Biochemist: The target is RNA 2',3'-cyclic phosphodiesterase: MRCFVAVDLAPELRKKVEALQKELAGLNTKLVEPENLHFTLKFLGEVDEDIVNKIRYILKDVAGSHMQFFTEIAGVGVFPNDKFIRVVWLGEGQKDISDNKPSLINLQSIVNEALSGLFNKEKSSSHLTLARVRSQTYREEIIKFLNRHKSINAGTMKVNCIKLKKSVVTSKGPVYEDVDVFELGHDNRRKAC

The starting minibinder is: MFIKVNEDNLDEEHEPLYYTFAYYVFEYNESGNKSEEIKETLRLKAESLKKELEGKGFEFEED

Structure prediction before any mutation:
């Protein structure tokens, strides 16, 4: 099965993100369904059940050792570039790995390191796909969207779990399913020890 | 396993490389200028990314 590690968009941000997605509707776009909005931490490729069991063990340990945290969801961009737009994405305010502040980009680095015995390390990048763009017909309208939102702050998201997901390719595109959910550590109990 | 060329079935893992490849194909097809050096450069960039995608298990129909 093709698997990846992710953090889903927190429910409290869903309305604001969906409002952004509405501005992209009708521009020859395919909007990501609300239940599929996520930040990918690591792609795992095709894995069998024996490898999935090893991943579960490692991710349970990673999640249990990492405190829950808040992170700022901010910034918009496109991919691969503004001359040829295929993806419109929403970012994290923190763009670089930092030793002093938890973030999705830091969590990606931790997950990458923890799984490095099984999978090659990947470059960290924190983004959430809003929409996929099927033609360049409305490129200028998408550029206007980027300009309207170049300083956007979509809000603060609580990160309380990481998920192992599988991707199933269908005639209508990929469908995502939760394979496992791993809760991050609770706040004050570690200091009481 | 192989990855279909159909973009609706494109796995998120391969989107960065595939869409960069598609960009160079688009630029090549839209090269209305007369410079054969520019066209050849775009073609070579597209070919290099195609090989990288093939190394990740992505299969192209013309293969």
């Amino acid at each position: 099965m093709r698997c990846f590690v992710a953090v889903d968009l927190a429910p409290e941000l869903r309305k604001k993100v969906e409002a952004l997605q509405k501005e992209l509707a009708g521009l020859n776009t395919k909007l990501v369904e609300p239940e599929n909005l996520h930040f990918t931490l690591k792609f795992l490729g095709e894995v069998d059940e024996d490898i999935v069991n090893k991943i579960r063990y490692i991710l349970k340990d990673v999640a249990g050792s990492h405190m829950q945290f808040f992170t700022e969801i901010a910034g918009v961009g496109v991919f691969p570039n503004d001359k040829f737009i295929r993806v419109v994405w929403l970012g994290e305010g923190q763009k670089d790995i930092s030793d002093n502040k938890p973030s999705l980009i830091n969590l990606q680095s931790i997950v990458n390191e923890a799984l490095s015995g099984l999978f090659n390390k990947e470059k960290s990048s924190s983004h959430l796909t809003l929409a996929r763009v099927r033609s360049q017909t409305y490129r200028e309208e998408i550029i206007k969207f980027l300009n309207r939102h170049k300083s956007i702050n979509a809000g603060t998201m609580k990160v309380n779990c990481i998920k192992l997901k599988k991707s199933v390719v269908t005639s209508k595109g990929p469908v995502y399913e939760d394979v496992d959910v791993f809760e991050l550590g609770h706040d004050n109990r570690r200091k009481a020890c | 396993m192989f990855i279909k060329v159909n973009e609706d079935n494109l796995d998120e893992e391969h989107e960065p490389l595939y869409y960069t490849f598609a960009y160079y194909v688009f630029e090549y097809n839209e090269s209305g200028n007369k410079s054969e050096e520019i066209k050849e450069t775009l073609r070579l960039k597209a070919e290099s990314l195609k090989k990288e995608l093939e190394g990740k298990g992505f299969e192209f129909e013309e293969d």

How does it sit?

Structural biologist: A binder loop, Glu7 to Glu13, meets target arginines, His38, Thr40 and Phe43. The binder's first helix lies against target Phe79 and Phe84. All structures and outcomes here are computed, with no binding measured.

Biochemist: The first round puts lysine in place of the binder's Phe2, arginine in place of Lys4 and leucine in place of Glu13. Is binding left intact?

Structural biologist: Of these loop residues, only Glu13 engages, pairing with target Arg2 and touching Phe43, near Glu122. Binding is predicted to improve, making this the parent sequence. Leu13 packs against target Thr40, Lys42 and Glu122, plausibly relieving charge repulsion. The binder shifts and gains anchoring backbone hydrogen bonds: its Glu7 and Leu10 with target Arg132, its Asn9 with target Arg2. No mutation earns sole credit.

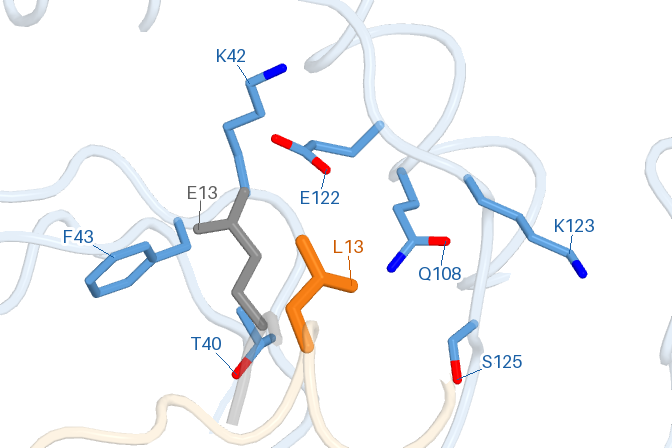
Leucine (orange) replaces Glu13 (gray, overlaid on the new pose) near target Thr40, Lys42 and Glu122 (blue). Throughout, dashed lines are the polar contacts of just the one model drawn; the text follows the consensus of the predictions, so the two can differ.

Biochemist: Classify histidine in place of Glu12, glutamate in place of Leu13 and glutamine in place of Glu27: enhancing, neutral or detrimental?

Structural biologist: Glu12 contacts target His38, His127 and Thr129, Leu13 holds its new site, and helical Glu27 has no steady partner. Strongly detrimental, as modelled. His12 reaches target Arg132 and Tyr176, while Glu13 meets target Phe43. The binder shifts and loses its anchoring bonds, a likely cause.

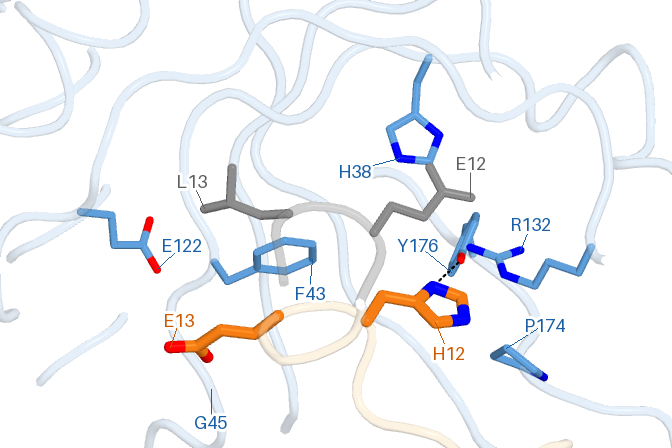
Histidine replaces Glu12 and glutamate Leu13, near target Phe43, Arg132 and Tyr176.

Biochemist: How is binding affected by those same loop mutations with threonine in place of Ile38?

Structural biologist: Unlike Glu12 and Leu13, Ile38, in the second helix, makes no lasting contact. Predicted binding falls. Glu13 pairs with target Arg2, but the anchoring bonds go again, implicating the shared loop mutations.

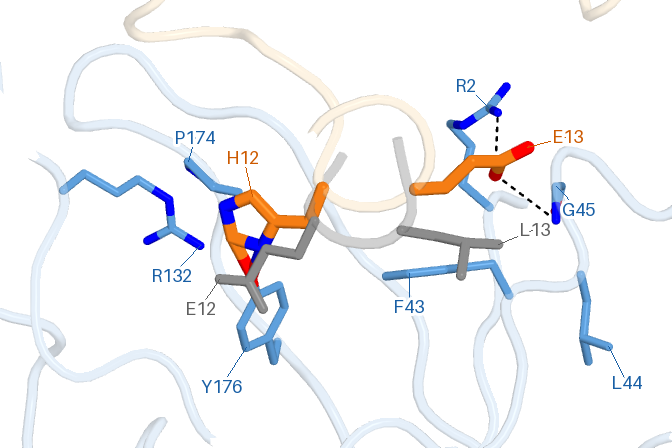
Histidine and glutamate replace the overlaid Glu12 and Leu13, near target Arg2, Phe43 and Arg132.

Biochemist: What is expected from phenylalanine in place of Asp8, glutamine in place of Glu12 and arginine in place of Leu13?

Structural biologist: Loop residue Asp8 grazes target Val169; the others sit by target His38 and Thr40. Binding is expected to be much diminished. No reliable pose emerges, so contacts cannot explain it.

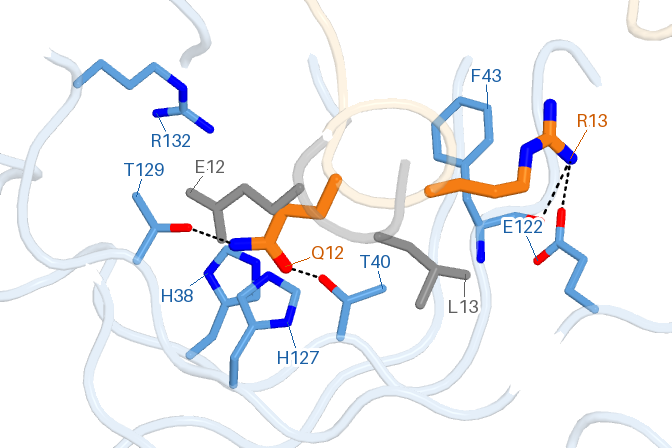
Glutamine replaces Glu12 and arginine Leu13, near target His38, Thr40 and Glu122.

Biochemist: Is phenylalanine in place of Val5 an upgrade?

Structural biologist: Val5, in the loop, has no steady target partner. Yes, a predicted upgrade, and it joins the parent sequence. Phe5 has no partner either, so the contacts leave the gain unexplained.

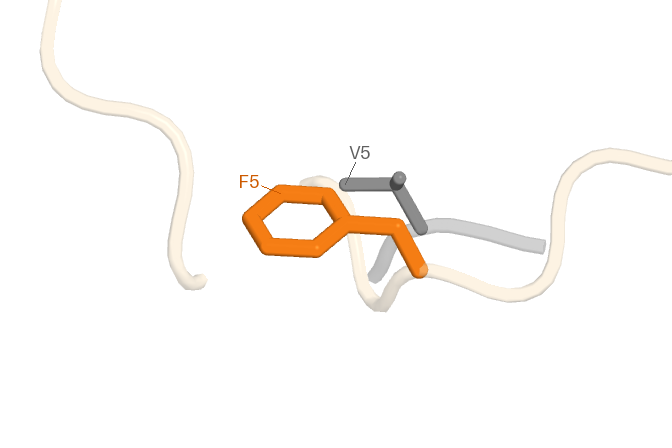
Phenylalanine replaces Val5, with no target residue close enough to draw.

Biochemist: Does binding survive asparagine in place of Asp8, glutamate in place of His14 and aspartate in place of Thr20?

Structural biologist: Loop residue His14 touches target Phe43 and hydrogen-bonds to Glu122; Asp8 and helical Thr20 only brush the target. Predicted binding is badly impaired. The pose is uncertain, though Glu14 might repel target Glu122.

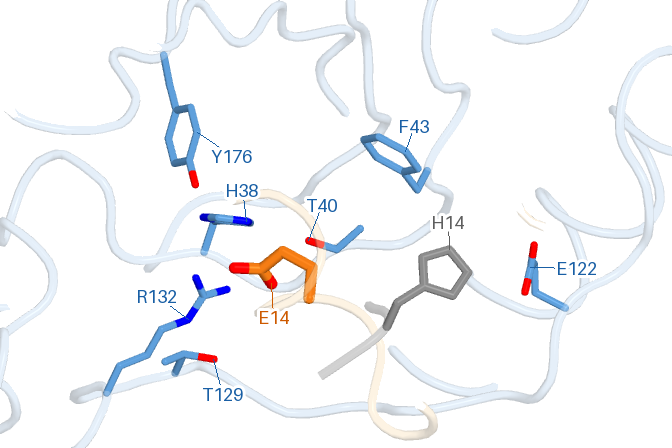
Glutamate replaces His14, overlaid on the parent pose near target Phe43 and Glu122.

Biochemist: How would you classify threonine in place of Asp8, methionine in place of Leu13 and isoleucine in place of Glu15?

Structural biologist: Asp8 and Leu13 sit as before. Glu15, in the first helix, touches target Phe79 and Val87, hydrogen-bonds to His127 and Thr129, and forms a salt bridge with Arg132. Strongly detrimental, by prediction. Thr8 grazes target Val169 and Met13 still packs, but Ile15 keeps only hydrophobic contacts, so lost polar bonds may matter.

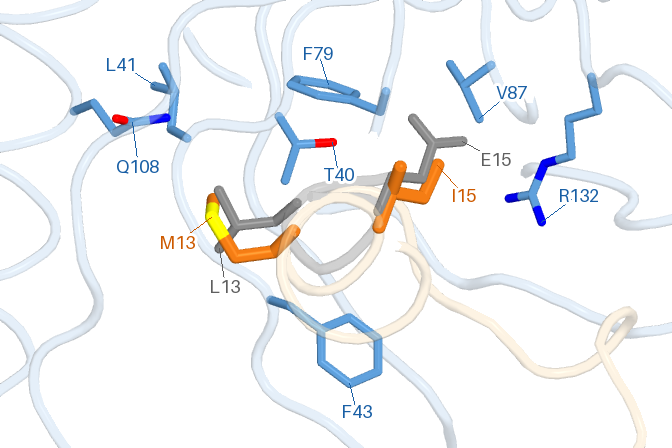
Methionine replaces Leu13 and isoleucine Glu15, near target Thr40, Phe79 and Arg132.

Biochemist: How is binding affected by alanine in place of Leu10?

Structural biologist: Leu10 lies against target Arg132 and shares a backbone bond with it. Very negatively, in the prediction. The binder cannot be placed reliably; perhaps leucine's bulk steadies the loop.

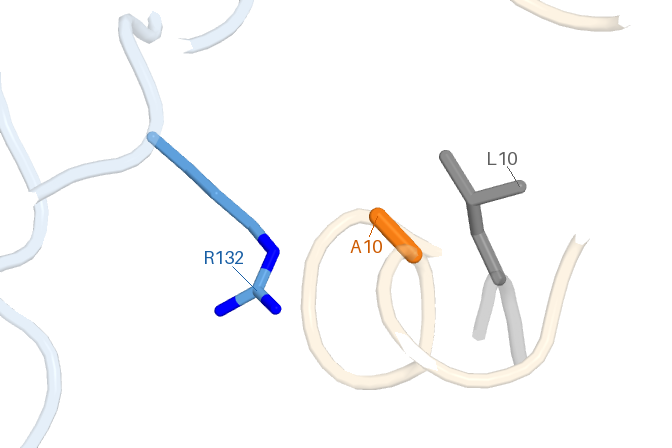
Alanine replaces Leu10 beside target Arg132.

Biochemist: What should we expect from arginine in place of Lys56?

Structural biologist: Lys56, in the second helix, forms a salt bridge with target Glu122. Greatly diminished binding is predicted. Arg56 keeps that bridge, so the contacts offer no explanation.

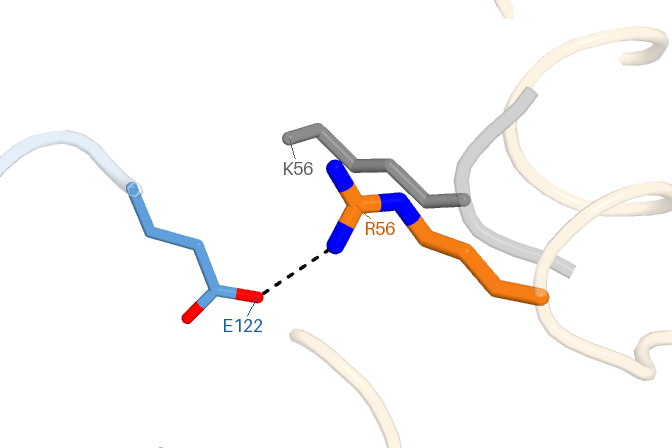
Arginine replaces Lys56 beside target Glu122.

Biochemist: Is it an upgrade to put arginine in place of Tyr19, glutamate in place of Tyr23 and tyrosine in place of Phe26?

Structural biologist: These first-helix rings cover target Pro80, Phe84, Val87 and their neighbours. No, a large predicted downgrade. Arg19 meets target Phe79, Glu23 keeps only target Pro80, and Tyr26 spans target Asn81, Lys83 and Phe84. The binder shifts and loses its anchoring bonds. Charges probably suit this largely nonpolar patch poorly.

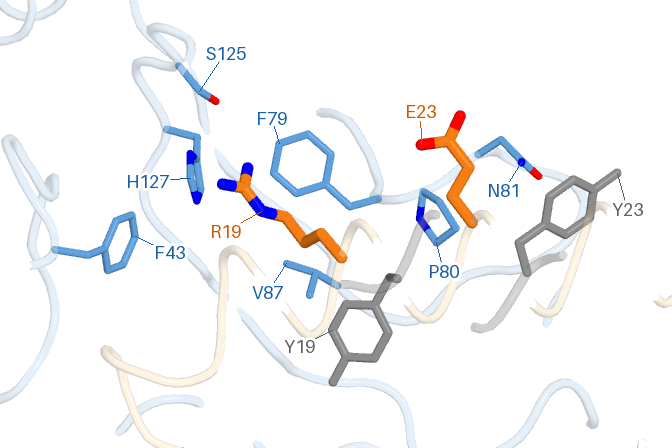
Arginine replaces Tyr19 and glutamate Tyr23, near target Phe79, Pro80 and Val87.

Biochemist: Does alanine in place of Pro16 leave binding intact?

Structural biologist: Pro16, early in the first helix, rests on target Phe79 and His127. No, modelled binding suffers greatly. Ala16 keeps only the Phe79 contact, and the loop loses some hold on target Arg132. Proline's rigid ring may position the loop.

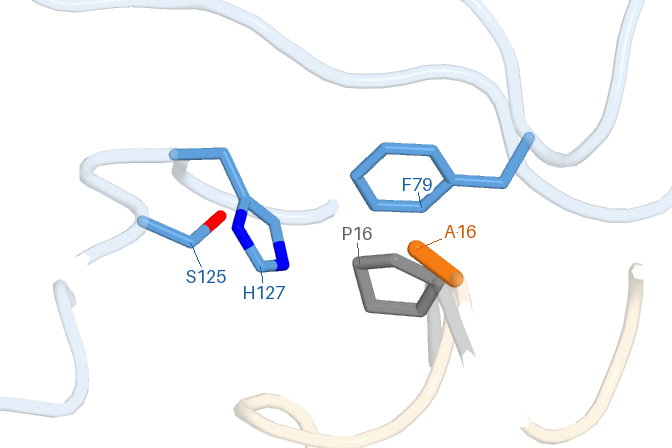
Alanine replaces Pro16 near target Phe79 and His127.

Biochemist: Is valine in place of Tyr23 enhancing, neutral or detrimental?

Structural biologist: Tyr23 covers target Pro80, Asn81 and Phe84. Severely detrimental, as computed, with no dependable pose. Valine is probably too short to span that patch, and it favors helices less.

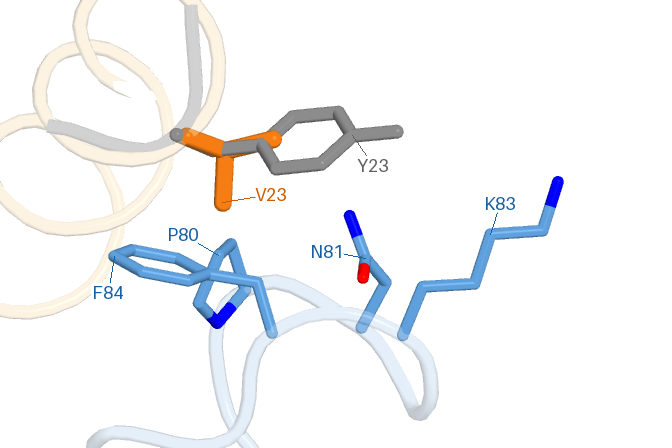
Valine replaces Tyr23, overlaid on the parent pose near target Pro80, Asn81 and Phe84.

Biochemist: How does binding respond to asparagine in place of Asp8, isoleucine in place of Glu12 and histidine in place of Glu15?

Structural biologist: Asp8 is peripheral, while both glutamates contact target His127 and Thr129. Very negatively, by prediction. The pose is unresolved, but removing acids near target Arg132 could contribute.

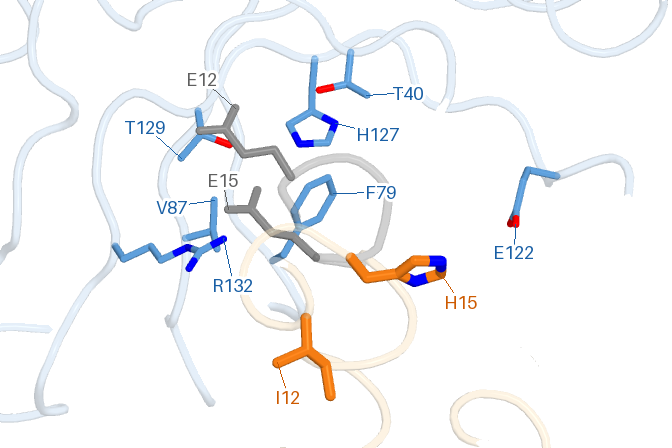
Isoleucine replaces Glu12 and histidine Glu15, overlaid on the parent pose near target His127, Thr129 and Arg132.

Biochemist: What is the expected outcome of tyrosine in place of Leu10, tryptophan in place of Glu12 and histidine in place of Leu13?

Structural biologist: The originals touch target Arg132, His38 and Thr40, respectively. Binding is predicted to be far weaker. No clear pose emerges; the rings may crowd the loop's site.

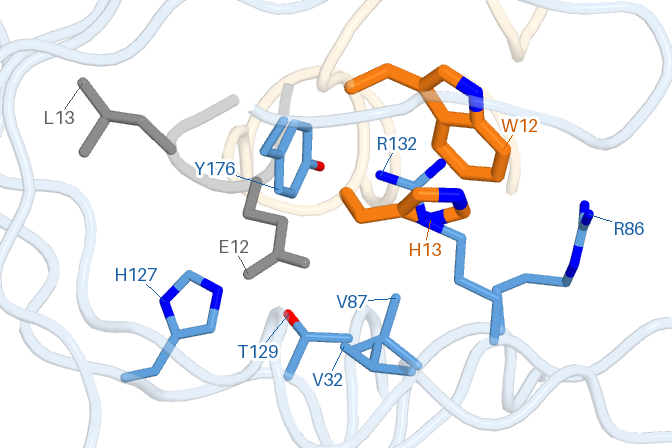
Tryptophan replaces Glu12 and histidine Leu13, overlaid on the parent pose near target His127 and Arg132.

Biochemist: Is alanine in place of Leu13 an upgrade?

Structural biologist: Leu13 nestles against target Thr40, Lys42 and Glu122. No, a steep predicted downgrade. Ala13 touches target Phe43 instead, and the anchoring bonds vanish. Leucine's shape therefore seems to matter, beyond its lack of charge.

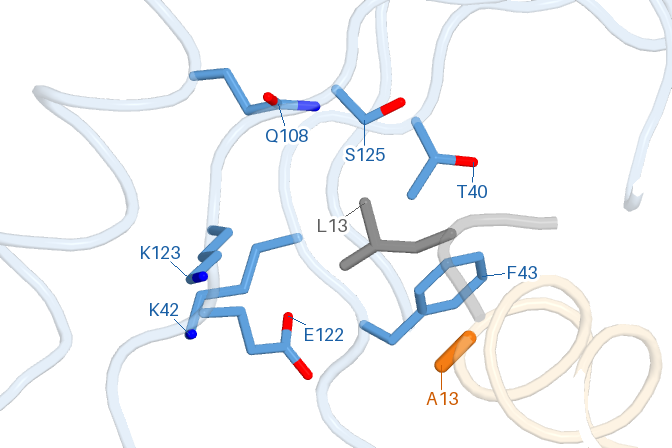
Alanine replaces Leu13 near target Thr40, Lys42 and Phe43.

Biochemist: Does threonine in place of Glu15 preserve binding?

Structural biologist: Glu15 bonds to target His127, Thr129 and Arg132. No, predicted binding drops sharply. Thr15 merely skims target Phe79, Val87 and Arg132, apparently lacking the reach and charge for that network.

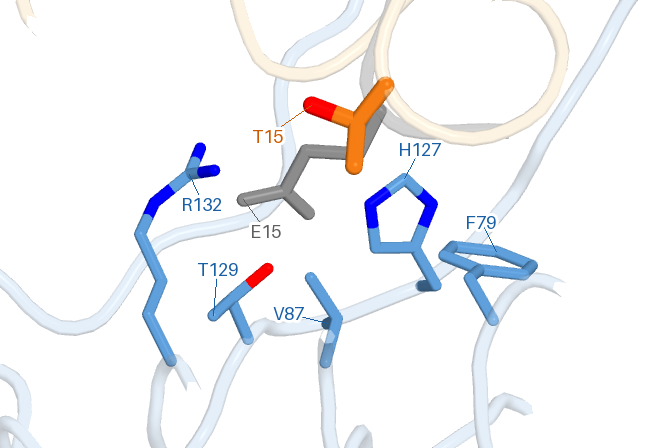
Threonine replaces Glu15 near target His127, Thr129 and Arg132.

Biochemist: Classify asparagine in place of Asp8, glutamate in place of Leu13 and glutamine in place of His14.

Structural biologist: Asp8 brushes target Val169, while Leu13 and His14 both contact target Glu122. Detrimental, as modelled. Asn8 bonds to target Arg134, Glu13 pairs with target Arg2, and Gln14 disengages. The binder shifts, and the new bonds seemingly cannot offset the lost anchoring ones.

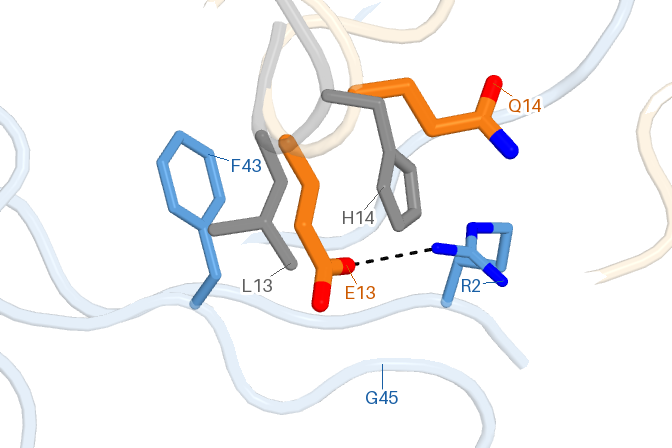
Glutamate and glutamine replace the overlaid Leu13 and His14, near target Arg2, Phe43 and Gly45.

Biochemist: Which design comes out best?

Structural biologist: The one carrying Lys2, Arg4, Phe5 and Leu13, predicted to bind far better than the start, with a confidently modelled interface: MKIRFNEDNLDELHEPLYYTFAYYVFEYNESGNKSEEIKETLRLKAESLKKELEGKGFEFEED

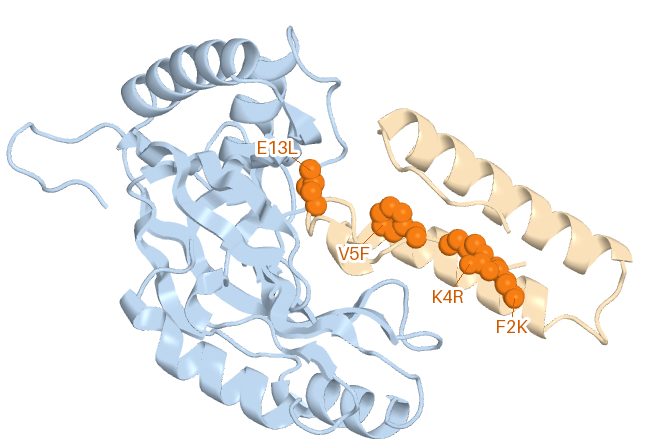
The final complex shows the target in pale blue, the binder in pale orange and the changed side chains as orange spheres.

Biochemist: So what does this target want from a binder?

Structural biologist: The predictions favor a loop anchored by backbone bonds to target Arg2 and Arg132, with leucines packing at binder positions 10 and 13. In the first helix they favor Glu15 for its reach and charge, rigid Pro16, and an aromatic ring at 23 against target Pro80 and Phe84. They also favor keeping the binder's Glu12, His14, Tyr19 and Phe26, though these change only in combinations. Binder Phe5 and Lys56 are preferred for reasons the contacts don't reveal.

They disfavor shrinking positions 10, 13, 15, 16 or 23 and, less certainly, putting acids near target Glu122 or charges on the helix's aromatic face. Extra salt bridges do not appear to make up for displacing the loop.